# A minibinder against type-4 uracil-DNA glycosylase

The target, type-4 uracil-DNA glycosylase (possibly one domain of it): MKKYPSMKSIKQNVLICKKCNLCNDRKNAVPGKGNQNADIVFIGEAPGKNEDLLGEPFVGIAGKKLDDALKNSGLARNEVYITNIVKCRPPKNRAPNDTERMTCNDYLENELTIIKPKIICLMGNTAYHSILDGKEISKNHGRLIYKNNRVYFVTFHPAAIIYNQKLGKIFSADIKKMVSILQKLNKKHRD

The starting 63-residue binder: QKYTDEQLEFLAALLLVIIEEKQSEGASKEEIAEALKNFAFDDDNEDVKKVVKAAIELVKKMQ

Computed backbone of the complex, before any changes:
Amino acid sequence: MKKYPSMKSIKQNVLICKKCNLCNDRKNAVPGKGNQNADIVFIGEAPGKNEDLLGEPFVGIAGKKLDDALKNSGLARNEVYITNIVKCRPPKNRAPNDTERMTCNDYLENELTIIKPKIICLMGNTAYHSILDGKEISKNHGRLIYKNNRVYFVTFHPAAIIYNQKLGKIFSADIKKMVSILQKLNKKHRD
Amino acid sequence: QKYTDEQLEFLAALLLVIIEEKQSEGASKEEIAEALKNFAFDDDNEDVKKVVKAAIELVKKMQ
Repeated sequence: MKKYPSMKSIKQNVLICKKCNLCNDRKNAVPGKGNQNADIVFIGEAPGKNEDLLGEPFVGIAGKKLDDALKNSGLARNEVYITNIVKCRPPKNRAPNDTERMTCNDYLENELTIIKPKIICLMGNTAYHSILDGKEISKNHGRLIYKNNRVYFVTFHPAAIIYNQKLGKIFSADIKKMVSILQKLNKKHRD
Repeated sequence: QKYTDEQLEFLAALLLVIIEEKQSEGASKEEIAEALKNFAFDDDNEDVKKVVKAAIELVKKMQ
């Protein structure tokens, strides 16, 4: 696994990255963004159209749904770190394939190694499958999972709310649960 | 692969939080024990296994 010495180095390498075929059709690579000392890292699937155009993660409709859930839990976007499994938009917003995810993974591993979040929030089936080999997000949302000295929290991708509005309350409740767990953990343990 | 004392203390604190969350939801002892198993189901580290097993045994002894 390639190691990067800083978050700045990760961002610089993502911006010029040509390691997989996703670079061919992207307008902009999309590095993760937010608090580099965050207690929570959110991991989505891939940049969409607005993210590709602006070079920033979660700035479209799904990003607004994430912002609403953060606000309802007493968090601002700038208190957390937000990133994706892949840093480049797949053509036509298709899911990234196995080769694309594996090739891009070094950036994510380095982000997590440097930030050392207390909780890693996996948003949607692609993140859940890629990181934990997980399946059936609808049966497993709201779970904490411990693996390799990391704590994961699994929930829906906020884009799912667009086509199923009932998921909006469920997503918000999941985020509140995760934040409540983090607050209790902070009271019992100093990092 | 040995965990440090700090890593084990963090894990123990987290397990206690999970137990408390499940109790507040009205979960039975059996449901709490299952949640602890599912929490680290795919971690094969021996230190992790021992701490999780101890937490499950604690739950079984609760009233």

The site comprised a strand from Arg143 to Lys147, a loop carrying Asn148 and Asn149, nearby Val151 and Lys118, and a helix from Lys177 to Lys188, followed by His189. Residues numbered above 100 are the target's; all others are the binder's.

All structures and binding outcomes here were computed, not measured. Each design was built on, and compared with, the best so far, called the incumbent.

## The polar rim

The replacement p.Asp43Glu lengthened a loop residue that lay against Lys147 and hydrogen-bonded to the Asn148 backbone. The predicted interaction was essentially unaffected, and the starting design remained the incumbent. Glu43 left Lys147 but kept the hydrogen bond, which perhaps sufficed.

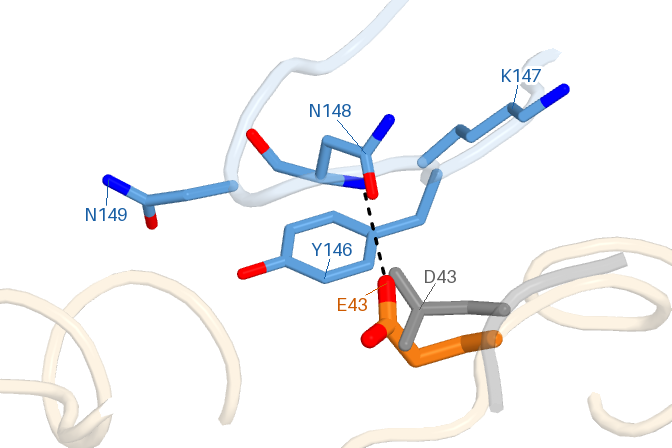
p.Asp43Glu near Lys147 and Asn148, with the old side chain gray, the new one orange and target residues blue. The close-ups each come from a single predicted structure, whose polar contacts are dashed; the text follows the consensus of the predictions, so the two can differ.

In p.Glu21Asp+p.Glu25Ala, Glu21 had touched Ile181 and formed a salt bridge with Lys184, while Glu25 had grazed Lys177. The prediction was no gain, no loss. Ala25 made no lasting contact, and the shorter Asp21 kept only the bridge, suggesting that charge mattered more than reach.

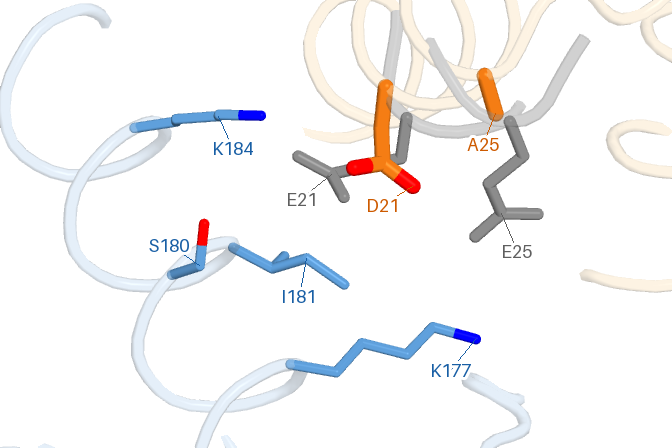
p.Glu21Asp+p.Glu25Ala beside Lys177, Ile181 and Lys184.

## Helix 1 and the target strand

The replacement p.Ala13Ile enlarged a residue that only brushed Leu185, Lys188 and His189. With it in place, predicted binding was weaker than the incumbent's. Ile13 settled against Leu185 and Lys188, but Phe10 lost His189, so the added bulk may have displaced a useful neighbor.

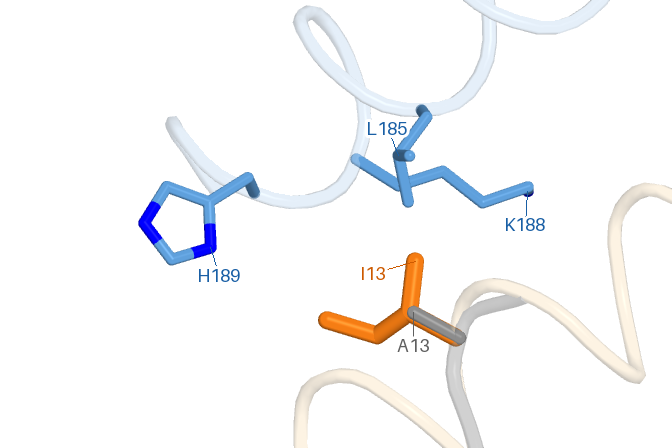
p.Ala13Ile facing Leu185, Lys188 and His189.

In p.Glu6Asn+p.Phe39Tyr, Glu6 had skimmed His189. Phe39, in helix 2, had covered Leu144, Ile145 and Tyr146, making a backbone-to-backbone hydrogen bond with Tyr146. The modelled interaction suffered. Asn6 hydrogen-bonded to His189, but Tyr39 lost Tyr146 entirely, possibly outweighing that gain.

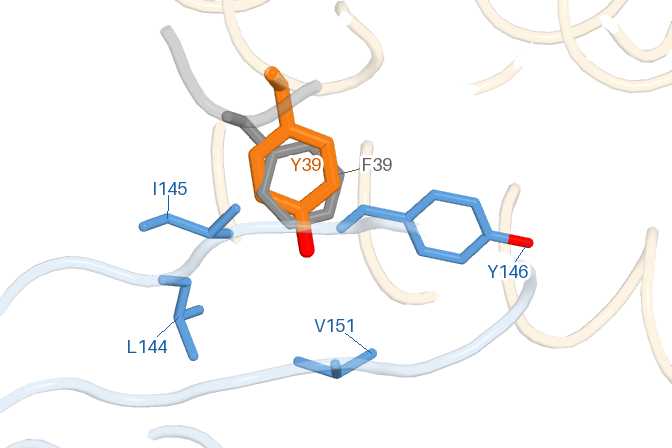
p.Phe39Tyr near Leu144, Ile145 and Tyr146.

The replacement p.Ala13Glu put a charge where alanine had lightly met Leu185, Lys188 and His189. It was dropped, being predicted to bind worse, although Glu13 hydrogen-bonded to His189. Since both a nonpolar and a charged replacement fared poorly, size was the likely problem.

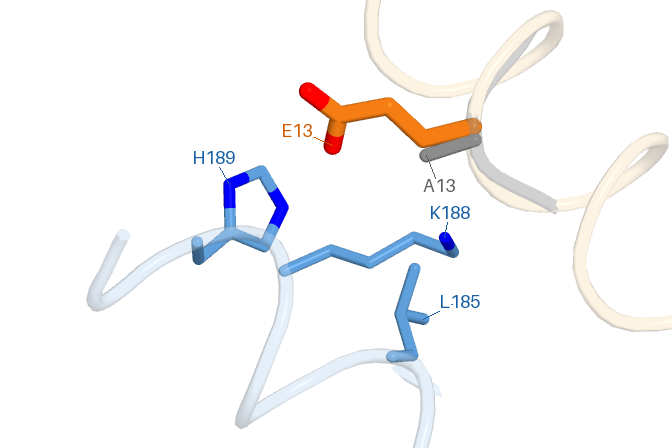
p.Ala13Glu beside Leu185, Lys188 and His189.

In p.Val17Leu+p.Phe41Tyr, Val17 had nestled among Ile181, Lys184 and Lys188, while Phe41 had grazed Arg143 and Ile145. Computed binding was weaker than the incumbent's. Leu17 touched Lys184 and Leu185, Tyr41 met Ile145, and both the Glu21 salt bridge and the Ile18 contact with Leu144 vanished. Leucine may have shifted helix 1, though neither replacement was tested alone.

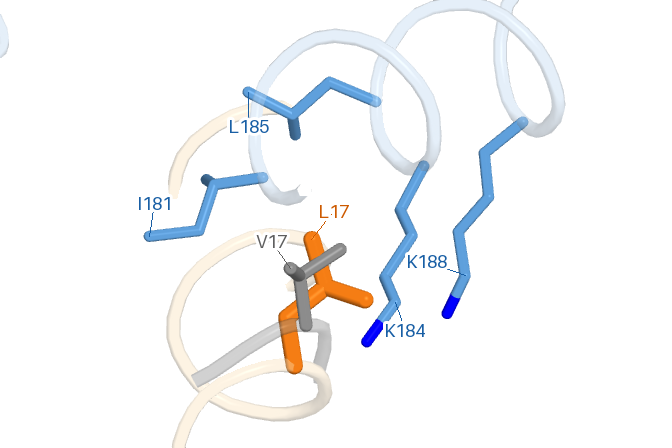
p.Val17Leu among Ile181, Lys184, Leu185 and Lys188.

The design p.Glu20Pro+p.Glu21Lys removed the acids paired with Lys188 and Lys184, respectively. The predicted interaction suffered badly, and the binder could not be placed reliably. Proline disrupts helices and lysine would repel Lys184, so either could have been responsible.

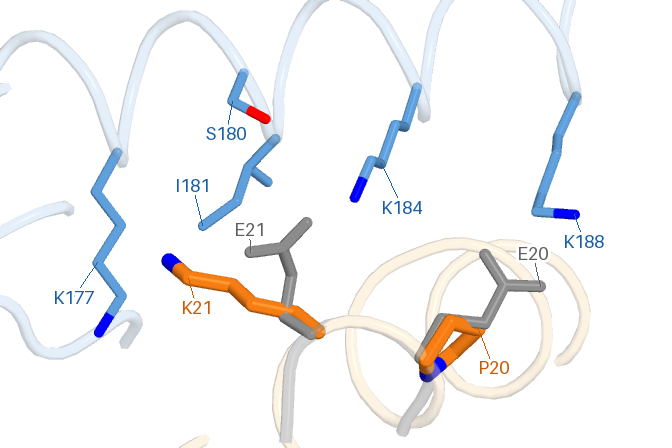
p.Glu20Pro+p.Glu21Lys laid onto the earlier design's pose, near Lys184 and Lys188.

Alone, p.Phe39Tyr added a hydroxyl to the ring covering Leu144, Ile145 and Tyr146. It was dropped, with far worse predicted binding. Tyr39 again lost Tyr146 and its backbone hydrogen bond, and the Asn38 backbone released Arg143. A hydroxyl in this nonpolar spot probably pushed the binder off the strand.

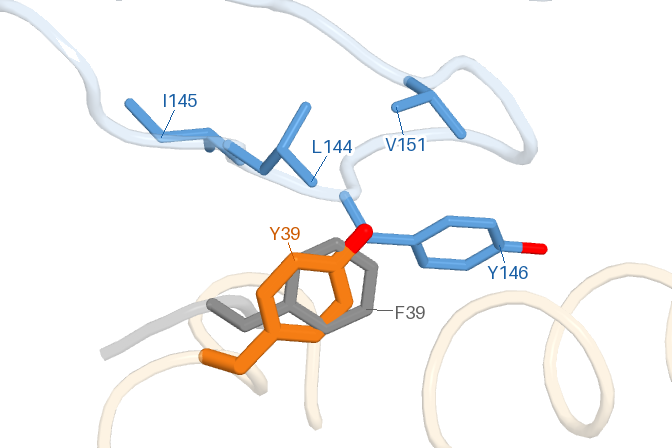
p.Phe39Tyr against Leu144, Ile145 and Tyr146.

The replacement p.Leu11Gln made polar a helix 1 residue resting on Tyr146. Binding was predicted to be much weaker than the incumbent's. Gln11 still touched Tyr146 and even hydrogen-bonded to it, but Tyr3 lost that ring, Asn38 lost Arg143, and Asp42 lost its salt bridge with Lys147. Leucine's nonpolar surface apparently helped seat the whole region.

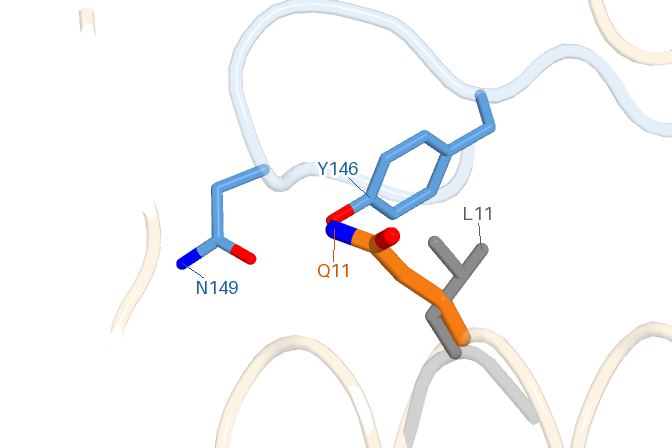
p.Leu11Gln beside Tyr146 and Asn149.

## Around the target's asparagine loop

In p.Gln7Ser+p.Glu9Asn, Gln7 had leaned on Asn149 and Glu9 had brushed His189. The computed interaction was essentially unaffected. Ser7 hydrogen-bonded to Asn149 and Asn9 remained peripheral, suggesting that these edge positions tolerated other polar residues.

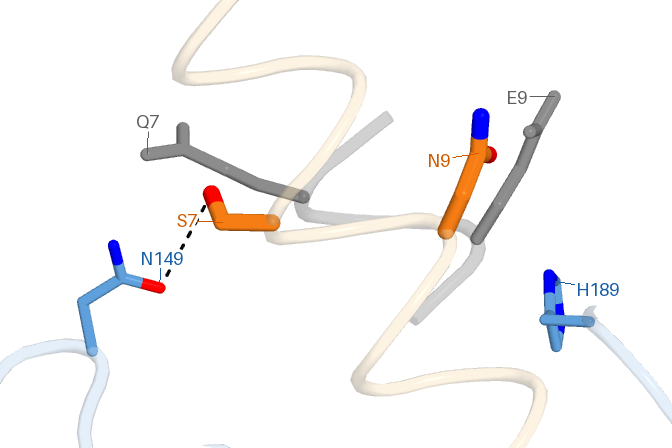
p.Gln7Ser+p.Glu9Asn near Asn149 and His189.

The design p.Phe39Leu+p.Val48Tyr changed the ring lying along the target strand and a helix 3 valine touching Tyr146. The prediction showed neither gain nor loss. Leu39 gave up Ile145 but kept Leu144, Tyr146 and the backbone hydrogen bond. Tyr48 met Tyr146, while Tyr3 lost Tyr146 and Asn149. Nonpolar character seemed more important than aromaticity at 39, although Tyr48 may have compensated.

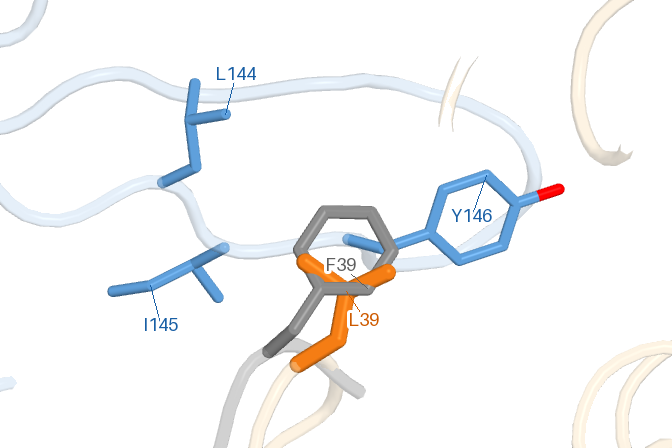
p.Phe39Leu along Leu144, Ile145 and Tyr146.

In p.Ser28Thr+p.Asp43Gln, Ser28 had made no lasting target contact, whereas Asp43 had engaged Lys147 and Asn148. With both replacements, modelled binding was weaker than the incumbent's. Neither new residue held the target, Asp42 lost its salt bridge, and Phe41 moved onto the strand. Given that glutamate was tolerated at 43, losing the charge was a plausible but unisolated cause.

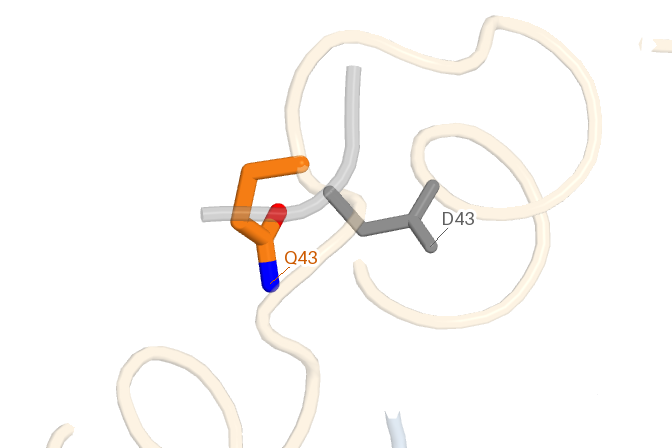
p.Asp43Gln, with the old binder laid onto the new pose and no target residue close enough to draw.

## The nonpolar center and its borders

The design p.Ala13Ile+p.Glu25Arg changed residues that lightly touched the Leu185 region and Lys177, respectively. The predicted interaction suffered. Arg25 stayed marginal, Ile13 again met Leu185 and Lys188, and Phe10 lost Val151 and His189, consistent with crowding at 13.

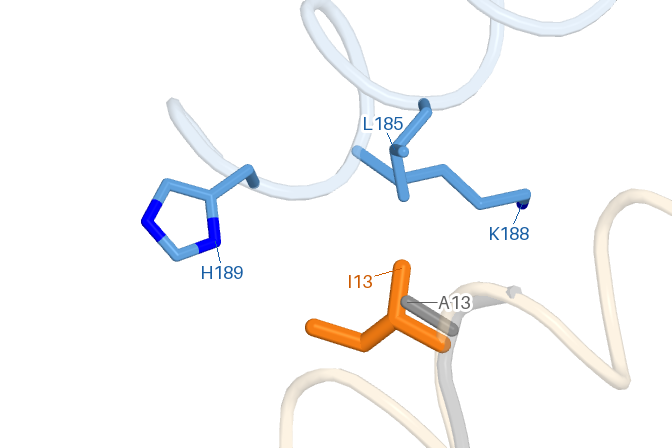
p.Ala13Ile next to Leu185, Lys188 and His189.

The replacement p.Leu14Val shortened a side chain resting on Val151 and Leu185. It was a keeper, predicted to bind better, and became the incumbent. Val14 retained both partners, while Phe39 reached Val151 and Asp43 reached Tyr146. The smaller residue probably let the surfaces settle closer.

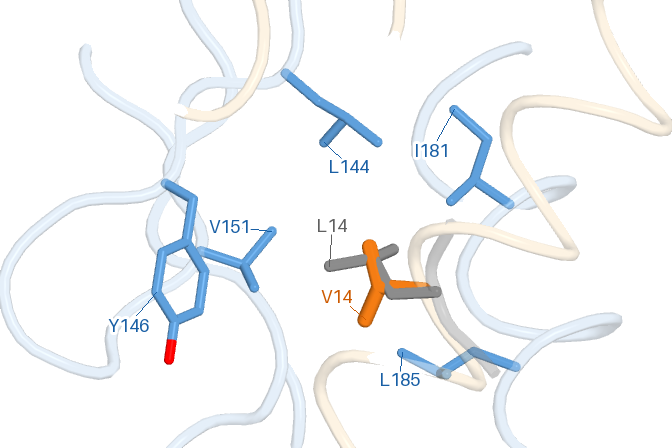
p.Leu14Val near Val151 and Leu185.

On that background, p.Tyr3Gln+p.Val17Met replaced Tyr3, which touched Tyr146 and Asn149, and Val17, which lay among Ile181, Lys184, Leu185 and Lys188. Predicted binding was far weaker than the incumbent's. Gln3 only hydrogen-bonded to Asn149. Met17 kept valine's partners, but Phe10 lost His189, Val14 lost Val151 and Leu16 lost Lys188. Extra length at 17 may have lifted the helix, though the missing ring could also have mattered.

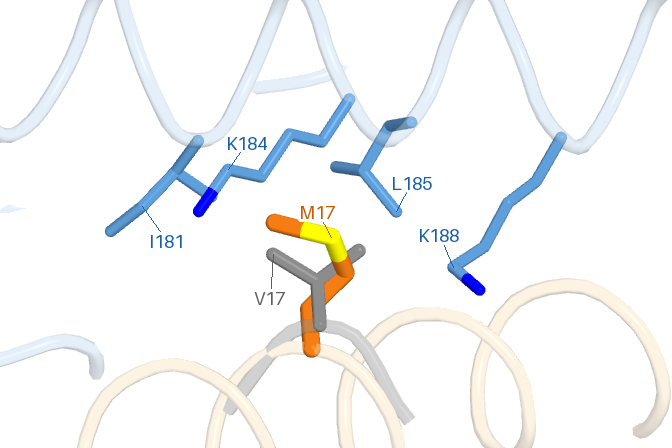
p.Val17Met against Ile181, Lys184, Leu185 and Lys188.

The replacement p.Phe39His put a polar ring where phenylalanine touched Leu144, Ile145, Tyr146 and now Val151. The modelled interaction suffered greatly. His39 hydrogen-bonded to the Leu144 backbone but lost the nonpolar contacts and the backbone bond to Tyr146. As with tyrosine, polarity seemed ill suited to this spot.

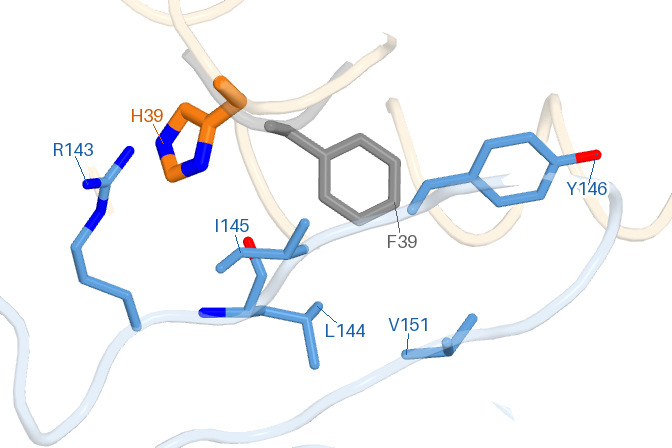
p.Phe39His near Leu144, Ile145, Tyr146 and Val151.

In p.Ile18Val+p.Asn38Asp, Ile18 had rested on Leu144, and Asn38 had hydrogen-bonded to Arg143 through its backbone. Predicted to bind better, this design became the incumbent. Val18 only grazed Leu144, Asp38 formed a salt bridge with Arg143, and Asp42 lay closer against Lys147. The new charge pair was a likely contributor, but trimming position 18 may also have helped.

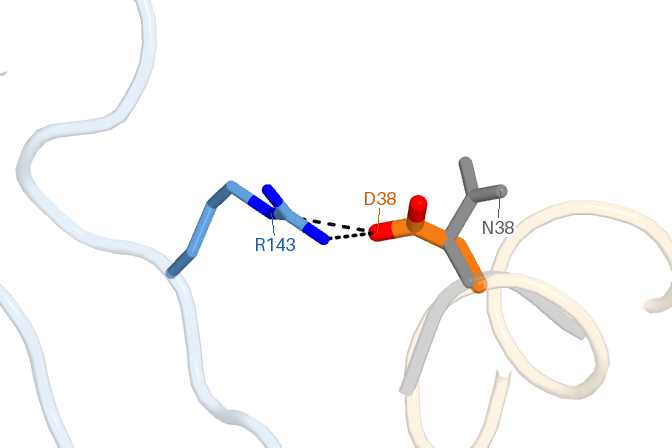
p.Asn38Asp beside Arg143.

## The whole interface

The best design overall carried p.Leu14Val+p.Ile18Val+p.Asn38Asp. It was predicted to bind far better than the start, with a confidently modelled interface.

Its sequence: QKYTDEQLEFLAAVLLVVIEEKQSEGASKEEIAEALKDFAFDDDNEDVKKVVKAAIELVKKMQ

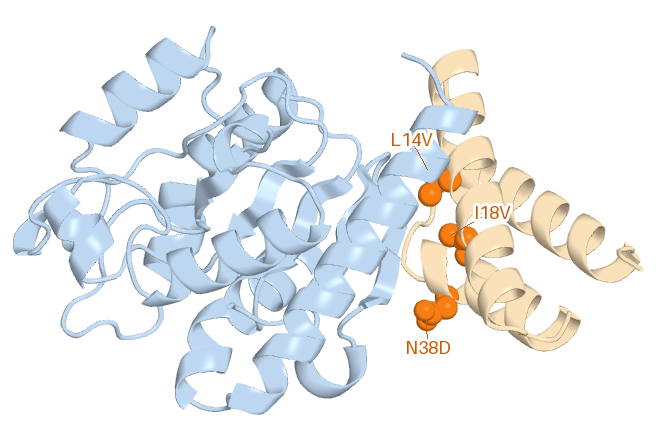
The final complex, with the target pale blue, the binder pale orange and side chains differing from the start as orange spheres.

The predictions favored a snug nonpolar center: Phe10 and Val14 over Val151 and Leu185, Leu11 on Tyr146, and Val17 against the target helix. Position 39 needed a hydrophobic side chain, phenylalanine or perhaps leucine, that preserved the backbone hydrogen bond with Tyr146. Alanine was preferred at 13, and designs with longer residues at 17 fared worse, though always with a second replacement.

Around that center, the predictions favored acids facing the target's basic residues: 20 with Lys188, 21 with Lys184, 38 with Arg143 and 42 with Lys147, plus an acid at 43 near Asn148. They argued against bulk at 13, polar groups at 11 or 39, and combining proline at 20 with lysine at 21. At the center, a new hydrogen bond did not make up for a disturbed nonpolar fit.